The target was a bacterial thioredoxin, a small protein that reduces disulfide bonds. The site comprised its active-site tryptophan and cysteine region and the adjoining loops, helices and strands, a largely nonpolar surface that also carries an arginine and an aspartate.

Target sequence: MANLTVVNESNYTQEVIESSEPVLVKFWAPWCGPCKMLDPVVETIAEERGDSLKVVALNVDEAPELAAKNGVRGLPTIALFKDGEKVEALAGVQSKGKFDAMLARHA

Starting antibody Fv: VH: QVQLQESGAGLVKPSETLSLTCGVAGGINKYDPLSWIRQPPGKGLEWIGEIYGTGHTNYNPSLKSRVTISVDTSKSQFSLKLSSVTAADTAVYYCARGRDGEYIERYFGYWGQGTLVTVSS VL: DIQMTQSPSILSASVGDRVTITCRASQSIDDSLAWYQQKPGKAPTLVIYDASNLQSGVPSRFSGTESGTEFTLTISSLQPDDFATYYCQQHTLYSATFGQGTKLEIK

This is the structural model for those sequences.
Amino acid sequence: MANLTVVNESNYTQEVIESSEPVLVKFWAPWCGPCKMLDPVVETIAEERGDSLKVVALNVDEAPELAAKNGVRGLPTIALFKDGEKVEALAGVQSKGKFDAMLARHA
Amino acid sequence: QVQLQESGAGLVKPSETLSLTCGVAGGINKYDPLSWIRQPPGKGLEWIGEIYGTGHTNYNPSLKSRVTISVDTSKSQFSLKLSSVTAADTAVYYCARGRDGEYIERYFGYWGQGTLVTVSS
Amino acid sequence: DIQMTQSPSILSASVGDRVTITCRASQSIDDSLAWYQQKPGKAPTLVIYDASNLQSGVPSRFSGTESGTEFTLTISSLQPDDFATYYCQQHTLYSATFGQGTKLEIK
Repeated sequence: MANLTVVNESNYTQEVIESSEPVLVKFWAPWCGPCKMLDPVVETIAEERGDSLKVVALNVDEAPELAAKNGVRGLPTIALFKDGEKVEALAGVQSKGKFDAMLARHA
Repeated sequence: QVQLQESGAGLVKPSETLSLTCGVAGGINKYDPLSWIRQPPGKGLEWIGEIYGTGHTNYNPSLKSRVTISVDTSKSQFSLKLSSVTAADTAVYYCARGRDGEYIERYFGYWGQGTLVTVSS
Repeated sequence: DIQMTQSPSILSASVGDRVTITCRASQSIDDSLAWYQQKPGKAPTLVIYDASNLQSGVPSRFSGTESGTEFTLTISSLQPDDFATYYCQQHTLYSATFGQGTKLEIK
């Protein structure tokens, strides 16, 4: 469950912006109950995609300016980055199929 | 129909603490935010802050130093304390609840009737 | 700091008119915008959430649209019950901001 790379101010550029593969960023907070409902879905996507997709987690309480910079207004928010740019985001608890569709749109 | 109701003193002296309680019919959900919002007479709306059933709070930065919001889930109530009040704090105070859902954000689907608090010597 | 600017401040119209009220964000907020109606002496009521979704119980003559940082509330055929003050509202993860309001008056 907690096997995702943790992203914060110190490694955001390296892990997300400078990544050679697409990055799926889970924006979450410890006080966000719905955020935990996504954990199994995100873990499954990470396992299925392997090296073709980097999946990371960002705790907004520890990096609030990064969350704001990326337009995060509610939790959970899952955003897809390609070539250092956010290309799409899904808000709230979503099915695996919705994430698969988003990934396909930007393949 | 009415799910939220404010109560408390309608008159507060300058420099004292404004104190209000909101009753939440149907109980307090652990993850849905409960907010206080105010409106000075003839003016617009200002969000004061929120609390979750867990006790986690977020406050409007402009008011944060003077605001305390607390919750008592066993009584289905949450409260507002605003310290060091001045005439500028005279307003109608509303409690409000967000929309139900699987996404935490600050849209207010349910509002109390509001209570006027006047700050006057 | 995200500012919300509503226009016009006052709008005079007749029953049956189509009216639009505009709200502009000082920076991108995606679809994180709500519209409220407030009648004198009463609490606001939610009309539109997520820029374009009608709240339950709101008549279908109300609609919301967005283009960039500009958001529009439209009432397609004014009814007597629609004369009120309207507020837009956006939020960050940690705070919320209302526009200054638009008073819709009978001509």

Residues were numbered sequentially along each chain, without an antibody numbering scheme. All structures, gains and losses described here were computational estimates, not measurements. Each candidate was built on and compared with the reference, the best design up to that point.

Heavy-chain p.His56Tyr, in CDR-H2, was predicted to weaken binding. It replaced an imidazole with a larger phenol ring. Neither the starting design nor this candidate could be placed reliably on thioredoxin, so no contact explained the loss.

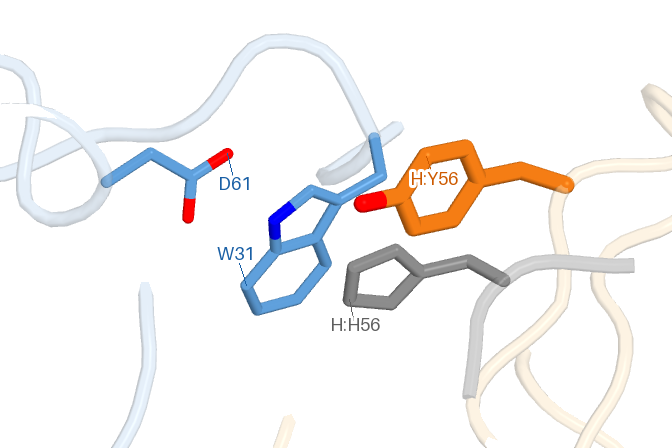
Heavy-chain p.His56Tyr beside target Trp31 and Asp61, with the old side chain in gray, the new one in orange and target residues in blue. The close-ups each come from a single predicted structure, whose polar contacts are dashed; the text goes by what most predictions agree on, which may be fewer bonds.

Once light-chain p.Tyr94Arg was introduced into CDR-L3, the antibody became a weaker predicted binder. An aromatic ring gave way to a flexible, positively charged side chain, and the binding geometry remained uncertain.

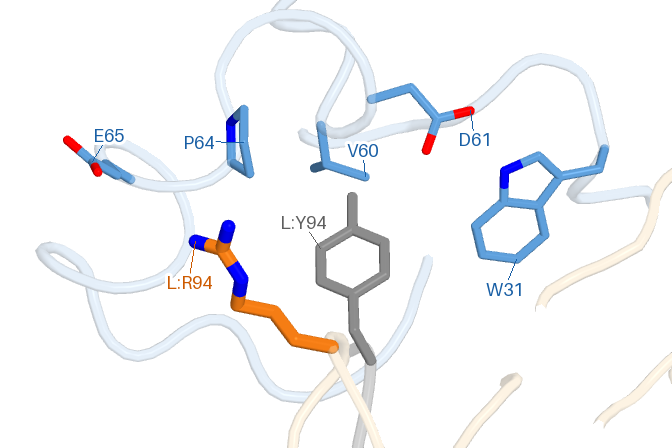
Light-chain p.Tyr94Arg with target Trp31, Val60, Asp61, Pro64 and Glu65.

For heavy-chain p.Tyr103Val, in CDR-H3, the computed verdict was impaired binding. Valine offers much less packing surface than tyrosine, a possible cause that could not be checked without a dependable model of the complex.

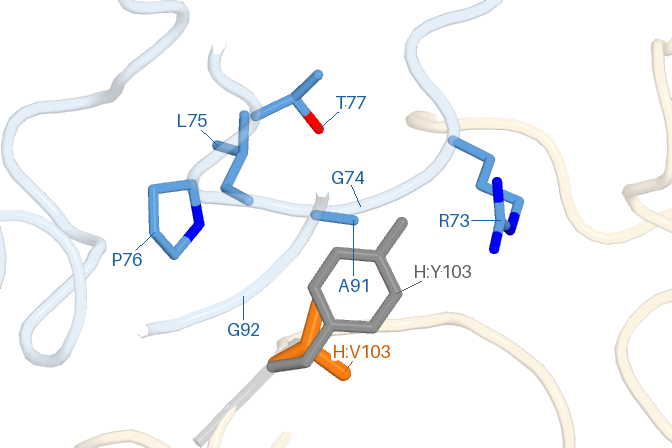
Heavy-chain p.Tyr103Val with target Arg73 to Thr77, Ala91 and Gly92.

The light-chain p.Tyr94Leu candidate was predicted to bind less tightly than the reference. Its placement was also uncertain, but the result suggested that hydrophobicity alone could not replace this tyrosine.

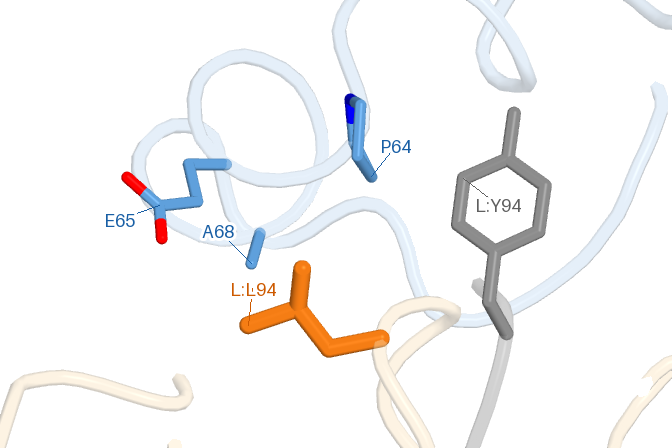
Light-chain p.Tyr94Leu with target Pro64, Glu65 and Ala68, the old binder superimposed on the new pose.

Relative to the reference, heavy-chain p.Ile104Leu together with light-chain p.Thr92Ser made the modelled interaction weaker. These conservative mutations removed beta-branching in CDR-H3 and CDR-L3, respectively. Their effects could not be separated or traced to contacts.

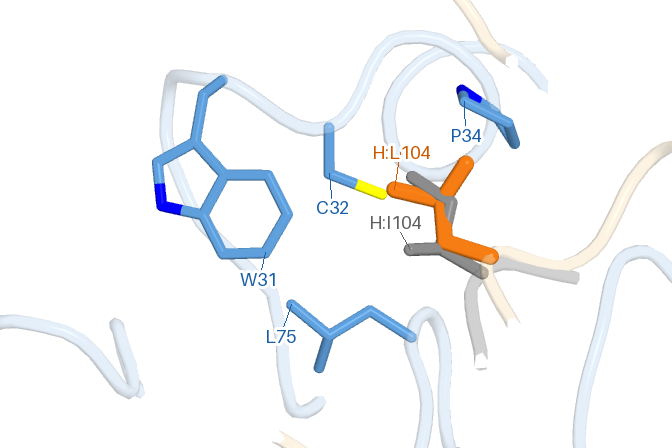
Heavy-chain p.Ile104Leu with target Trp31, Cys32, Pro34 and Leu75.

When light-chain p.Leu93Met was introduced into CDR-L3, predicted binding weakened. Methionine kept the nonpolar character but was longer and more flexible. No trustworthy pose was available to explain the preference.

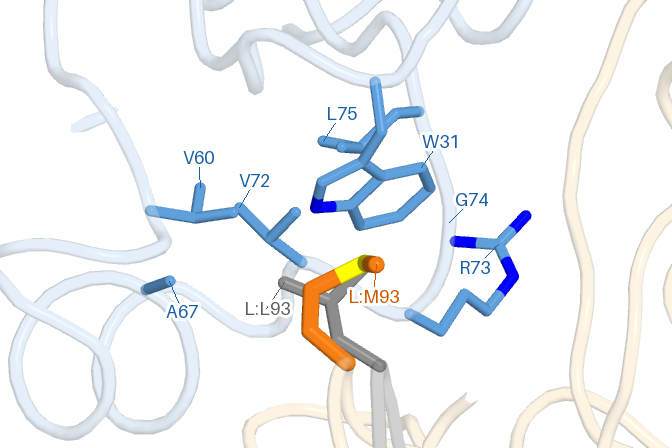
Light-chain p.Leu93Met with target Trp31, Val60, Ala67 and Val72 to Leu75.

With light-chain p.Tyr94Met, the antibody became a weaker predicted binder, again without a settled orientation. Arginine, leucine and methionine had all fallen short of tyrosine, suggesting that its ring, its hydroxyl or both mattered. The starting design remained the reference.

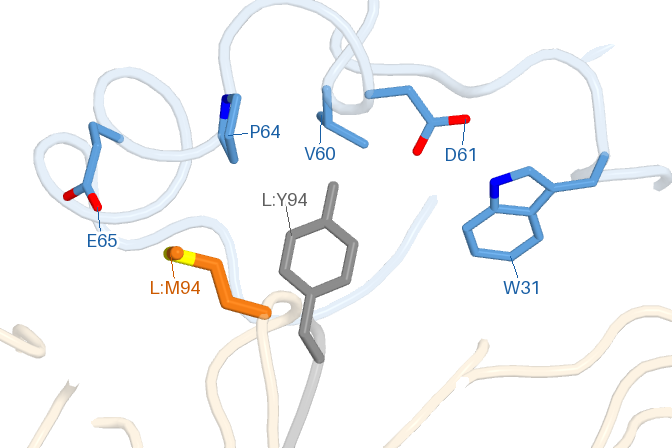
Light-chain p.Tyr94Met with target Trp31, Val60, Asp61, Pro64 and Glu65.

For light-chain p.Ser32Gly, in CDR-L1, the computed verdict was improved binding. The complex could now be modelled with confidence, and the glycine only grazed target Arg73. So little contact did not explain the gain, although removing the side chain may have made room for the arginine or relaxed the loop. This candidate became the reference.

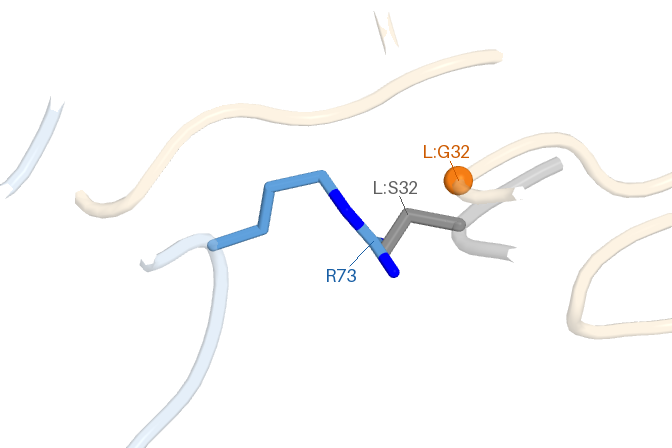
Light-chain p.Ser32Gly with target Arg73.

The light-chain p.Leu93Gln candidate was predicted to bind far less tightly than the reference. The leucine had nestled against target Val60, Val72, Arg73, Gly74 and Leu75, whereas the glutamine variant could not be positioned reliably. A polar amide probably suited this mostly nonpolar patch poorly, and the earlier methionine result suggested that shape mattered too.

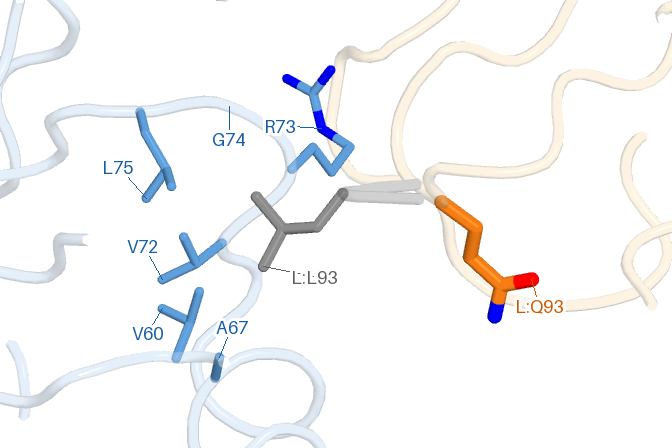
Light-chain p.Leu93Gln, superimposed on the earlier design's pose, with target Val60, Ala67 and Val72 to Leu75.

Relative to the reference, heavy-chain p.Tyr52Arg, in CDR-H2, made the modelled interaction weaker. Both side chains lay against target Trp31. Heavy-chain Tyr31 gained packing with that tryptophan and light-chain His91 gained a backbone hydrogen bond to target Arg73, but light-chain Asp31 lost its salt bridge to the same arginine. That loss, or a poorer fit to the tryptophan ring, may have outweighed the gains.

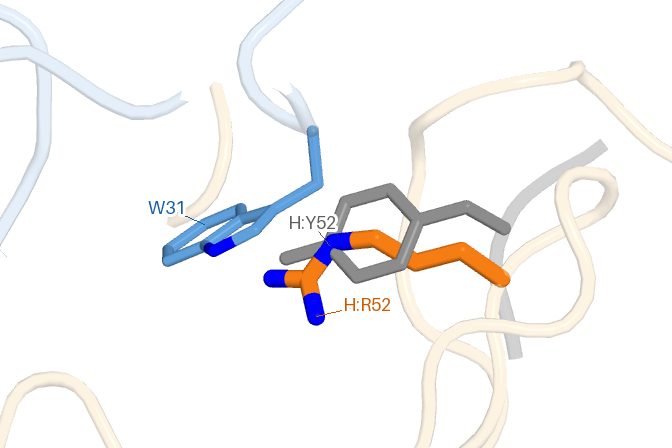
Heavy-chain p.Tyr52Arg with target Trp31.

When light-chain p.Thr92Lys was introduced, predicted binding weakened. The threonine had made only marginal contact with target Arg73, and with lysine the pose became uncertain. Placing another positive charge near the arginine may have been unfavorable.

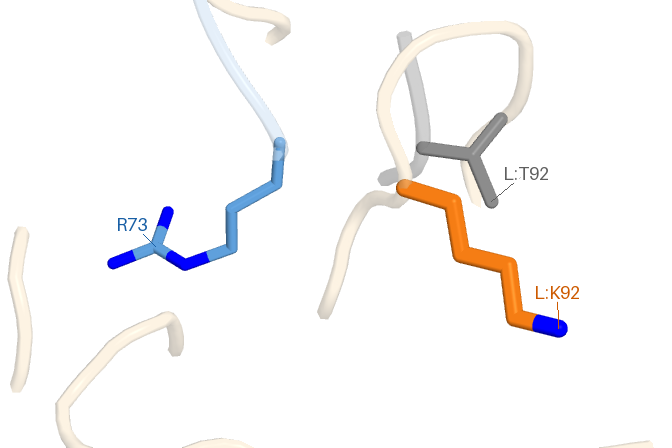
Light-chain p.Thr92Lys with target Arg73.

Once heavy-chain p.Gly101Pro and p.Glu102Tyr were introduced into CDR-H3, the antibody became a far tighter predicted binder. Proline, like glycine, only brushed target Pro34. Tyrosine kept the glutamate's packing and backbone-to-backbone hydrogen bond with target Val93 and also reached target Met37, while heavy-chain Ile104 lost its packing against target Cys32. Broader nonpolar contact and a stiffer loop were both plausible contributors, but neither mutation was tested alone. Both were carried forward.

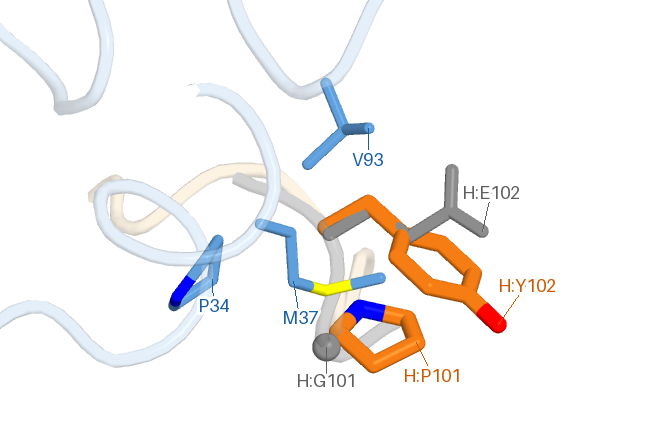
Heavy-chain p.Gly101Pro and p.Glu102Tyr with target Pro34, Met37 and Val93.

For heavy-chain p.Arg106Gln, in CDR-H3, the computed verdict was improved binding. Both residues made only glancing contact with target Arg73, so the neutral amide may have helped by relieving repulsion between positive charges. Heavy-chain Ile104 regained its packing against target Cys32, and heavy-chain Tyr31 lost its packing against target Gly33. This candidate became the reference.

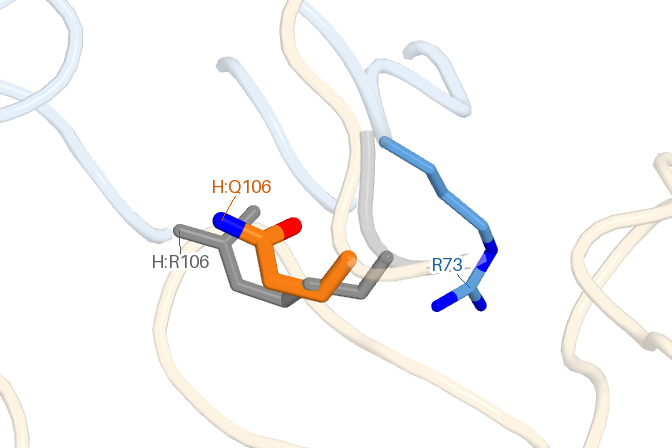
Heavy-chain p.Arg106Gln with target Arg73.

The heavy-chain p.Tyr102Ile candidate was predicted to bind less tightly than the reference. Isoleucine preserved the backbone hydrogen bond and packing with target Val93 but, like the original glutamate, did not engage target Met37. Light-chain Ile29 also lost its backbone hydrogen bond to target Arg73. The result supported a role for the longer reach of the aromatic side chain.

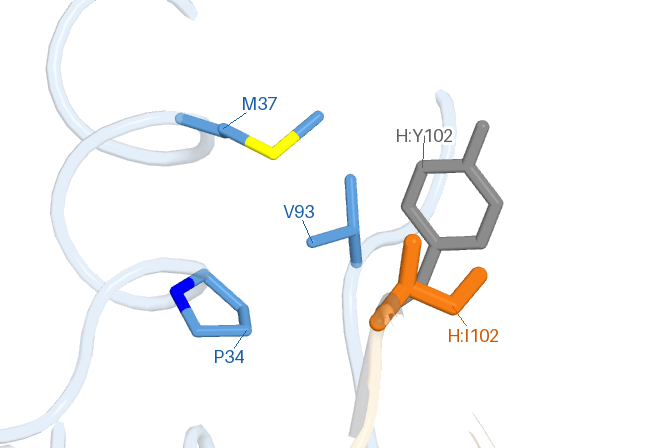
Heavy-chain p.Tyr102Ile with target Pro34, Met37 and Val93.

Relative to the reference, heavy-chain p.Glu105Met, in CDR-H3, made the modelled interaction far weaker. The glutamate had lightly touched target Arg73 and Gly74, and methionine grazed only the arginine. Heavy-chain Tyr31 regained packing against target Gly33, and light-chain Gln90 gained a hydrogen bond to target Arg73. These contacts did not account for so large a loss, which may have reflected the removal of a negative charge near the arginine.

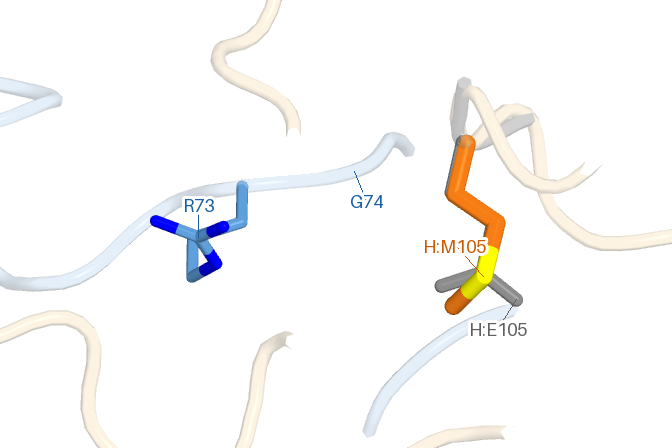
Heavy-chain p.Glu105Met with target Arg73 and Gly74.

When heavy-chain p.His56Gln and light-chain p.Gly32Val were introduced together, predicted binding weakened. Glutamine rested against target Trp31 as histidine had, and valine packed against target Arg73, which glycine had scarcely reached. Light-chain Asp50 gained a salt bridge to that arginine, and heavy-chain Tyr103 gained a hydrogen bond to the backbone of target Gly74. However, the backbone hydrogen bond from light-chain Ile29 to the arginine was lost. Valine may have displaced the arginine, although either mutation could have caused the decline.

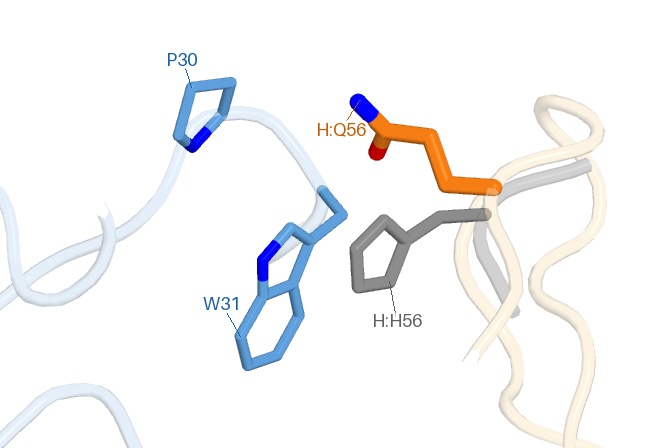
Heavy-chain p.His56Gln with target Pro30 and Trp31.

The best design overall combined light-chain p.Ser32Gly with heavy-chain p.Gly101Pro, p.Glu102Tyr and p.Arg106Gln. It was predicted to bind far better than the starting design, through a confidently modelled interface.

Final sequence: VH: QVQLQESGAGLVKPSETLSLTCGVAGGINKYDPLSWIRQPPGKGLEWIGEIYGTGHTNYNPSLKSRVTISVDTSKSQFSLKLSSVTAADTAVYYCARGRDPYYIEQYFGYWGQGTLVTVSS VL: DIQMTQSPSILSASVGDRVTITCRASQSIDDGLAWYQQKPGKAPTLVIYDASNLQSGVPSRFSGTESGTEFTLTISSLQPDDFATYYCQQHTLYSATFGQGTKLEIK

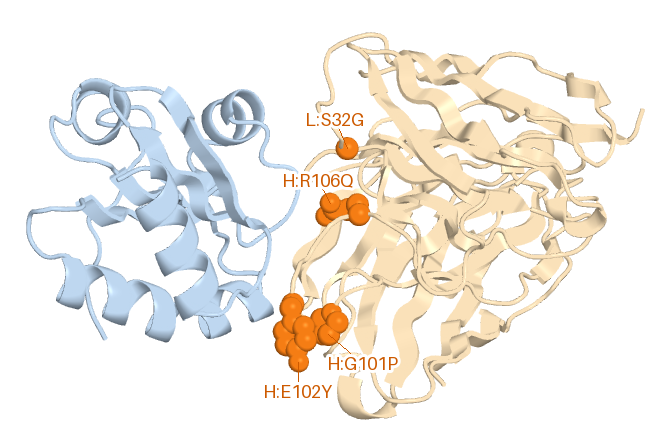
The whole final complex, with thioredoxin in pale blue, the antibody in pale orange and side chains that differ from the start as orange spheres.

Taken together, the predictions favored aromatic and branched nonpolar residues in heavy-chain CDR-H3, backed by main-chain hydrogen bonds. Heavy-chain Tyr102 covered target Met37 and Val93 and paired with the Val93 backbone. Heavy-chain Tyr103 lay across target Gly74, Leu75, Ala91 and Gly92, while heavy-chain Ile104 contacted target Cys32 and Pro34 and paired with the Leu75 backbone. Against target Trp31, the preferred design kept the rings of heavy-chain Tyr52 and His56. Light-chain position 93 favored leucine on the patch around target Val60 and Val72, and light-chain position 94 favored tyrosine, which hydrogen-bonded to target Asp61 and the Val60 backbone.

Around target Arg73, held by light-chain Ile29 and His91, the predictions favored space and compatible charge: glycine at light-chain 32, glutamate at heavy-chain 105 and neutral glutamine at heavy-chain 106. They disfavored positive charge near that arginine, loss of the nearby glutamate, a polar amide at light-chain 93 and nonaromatic replacements for the interface tyrosines.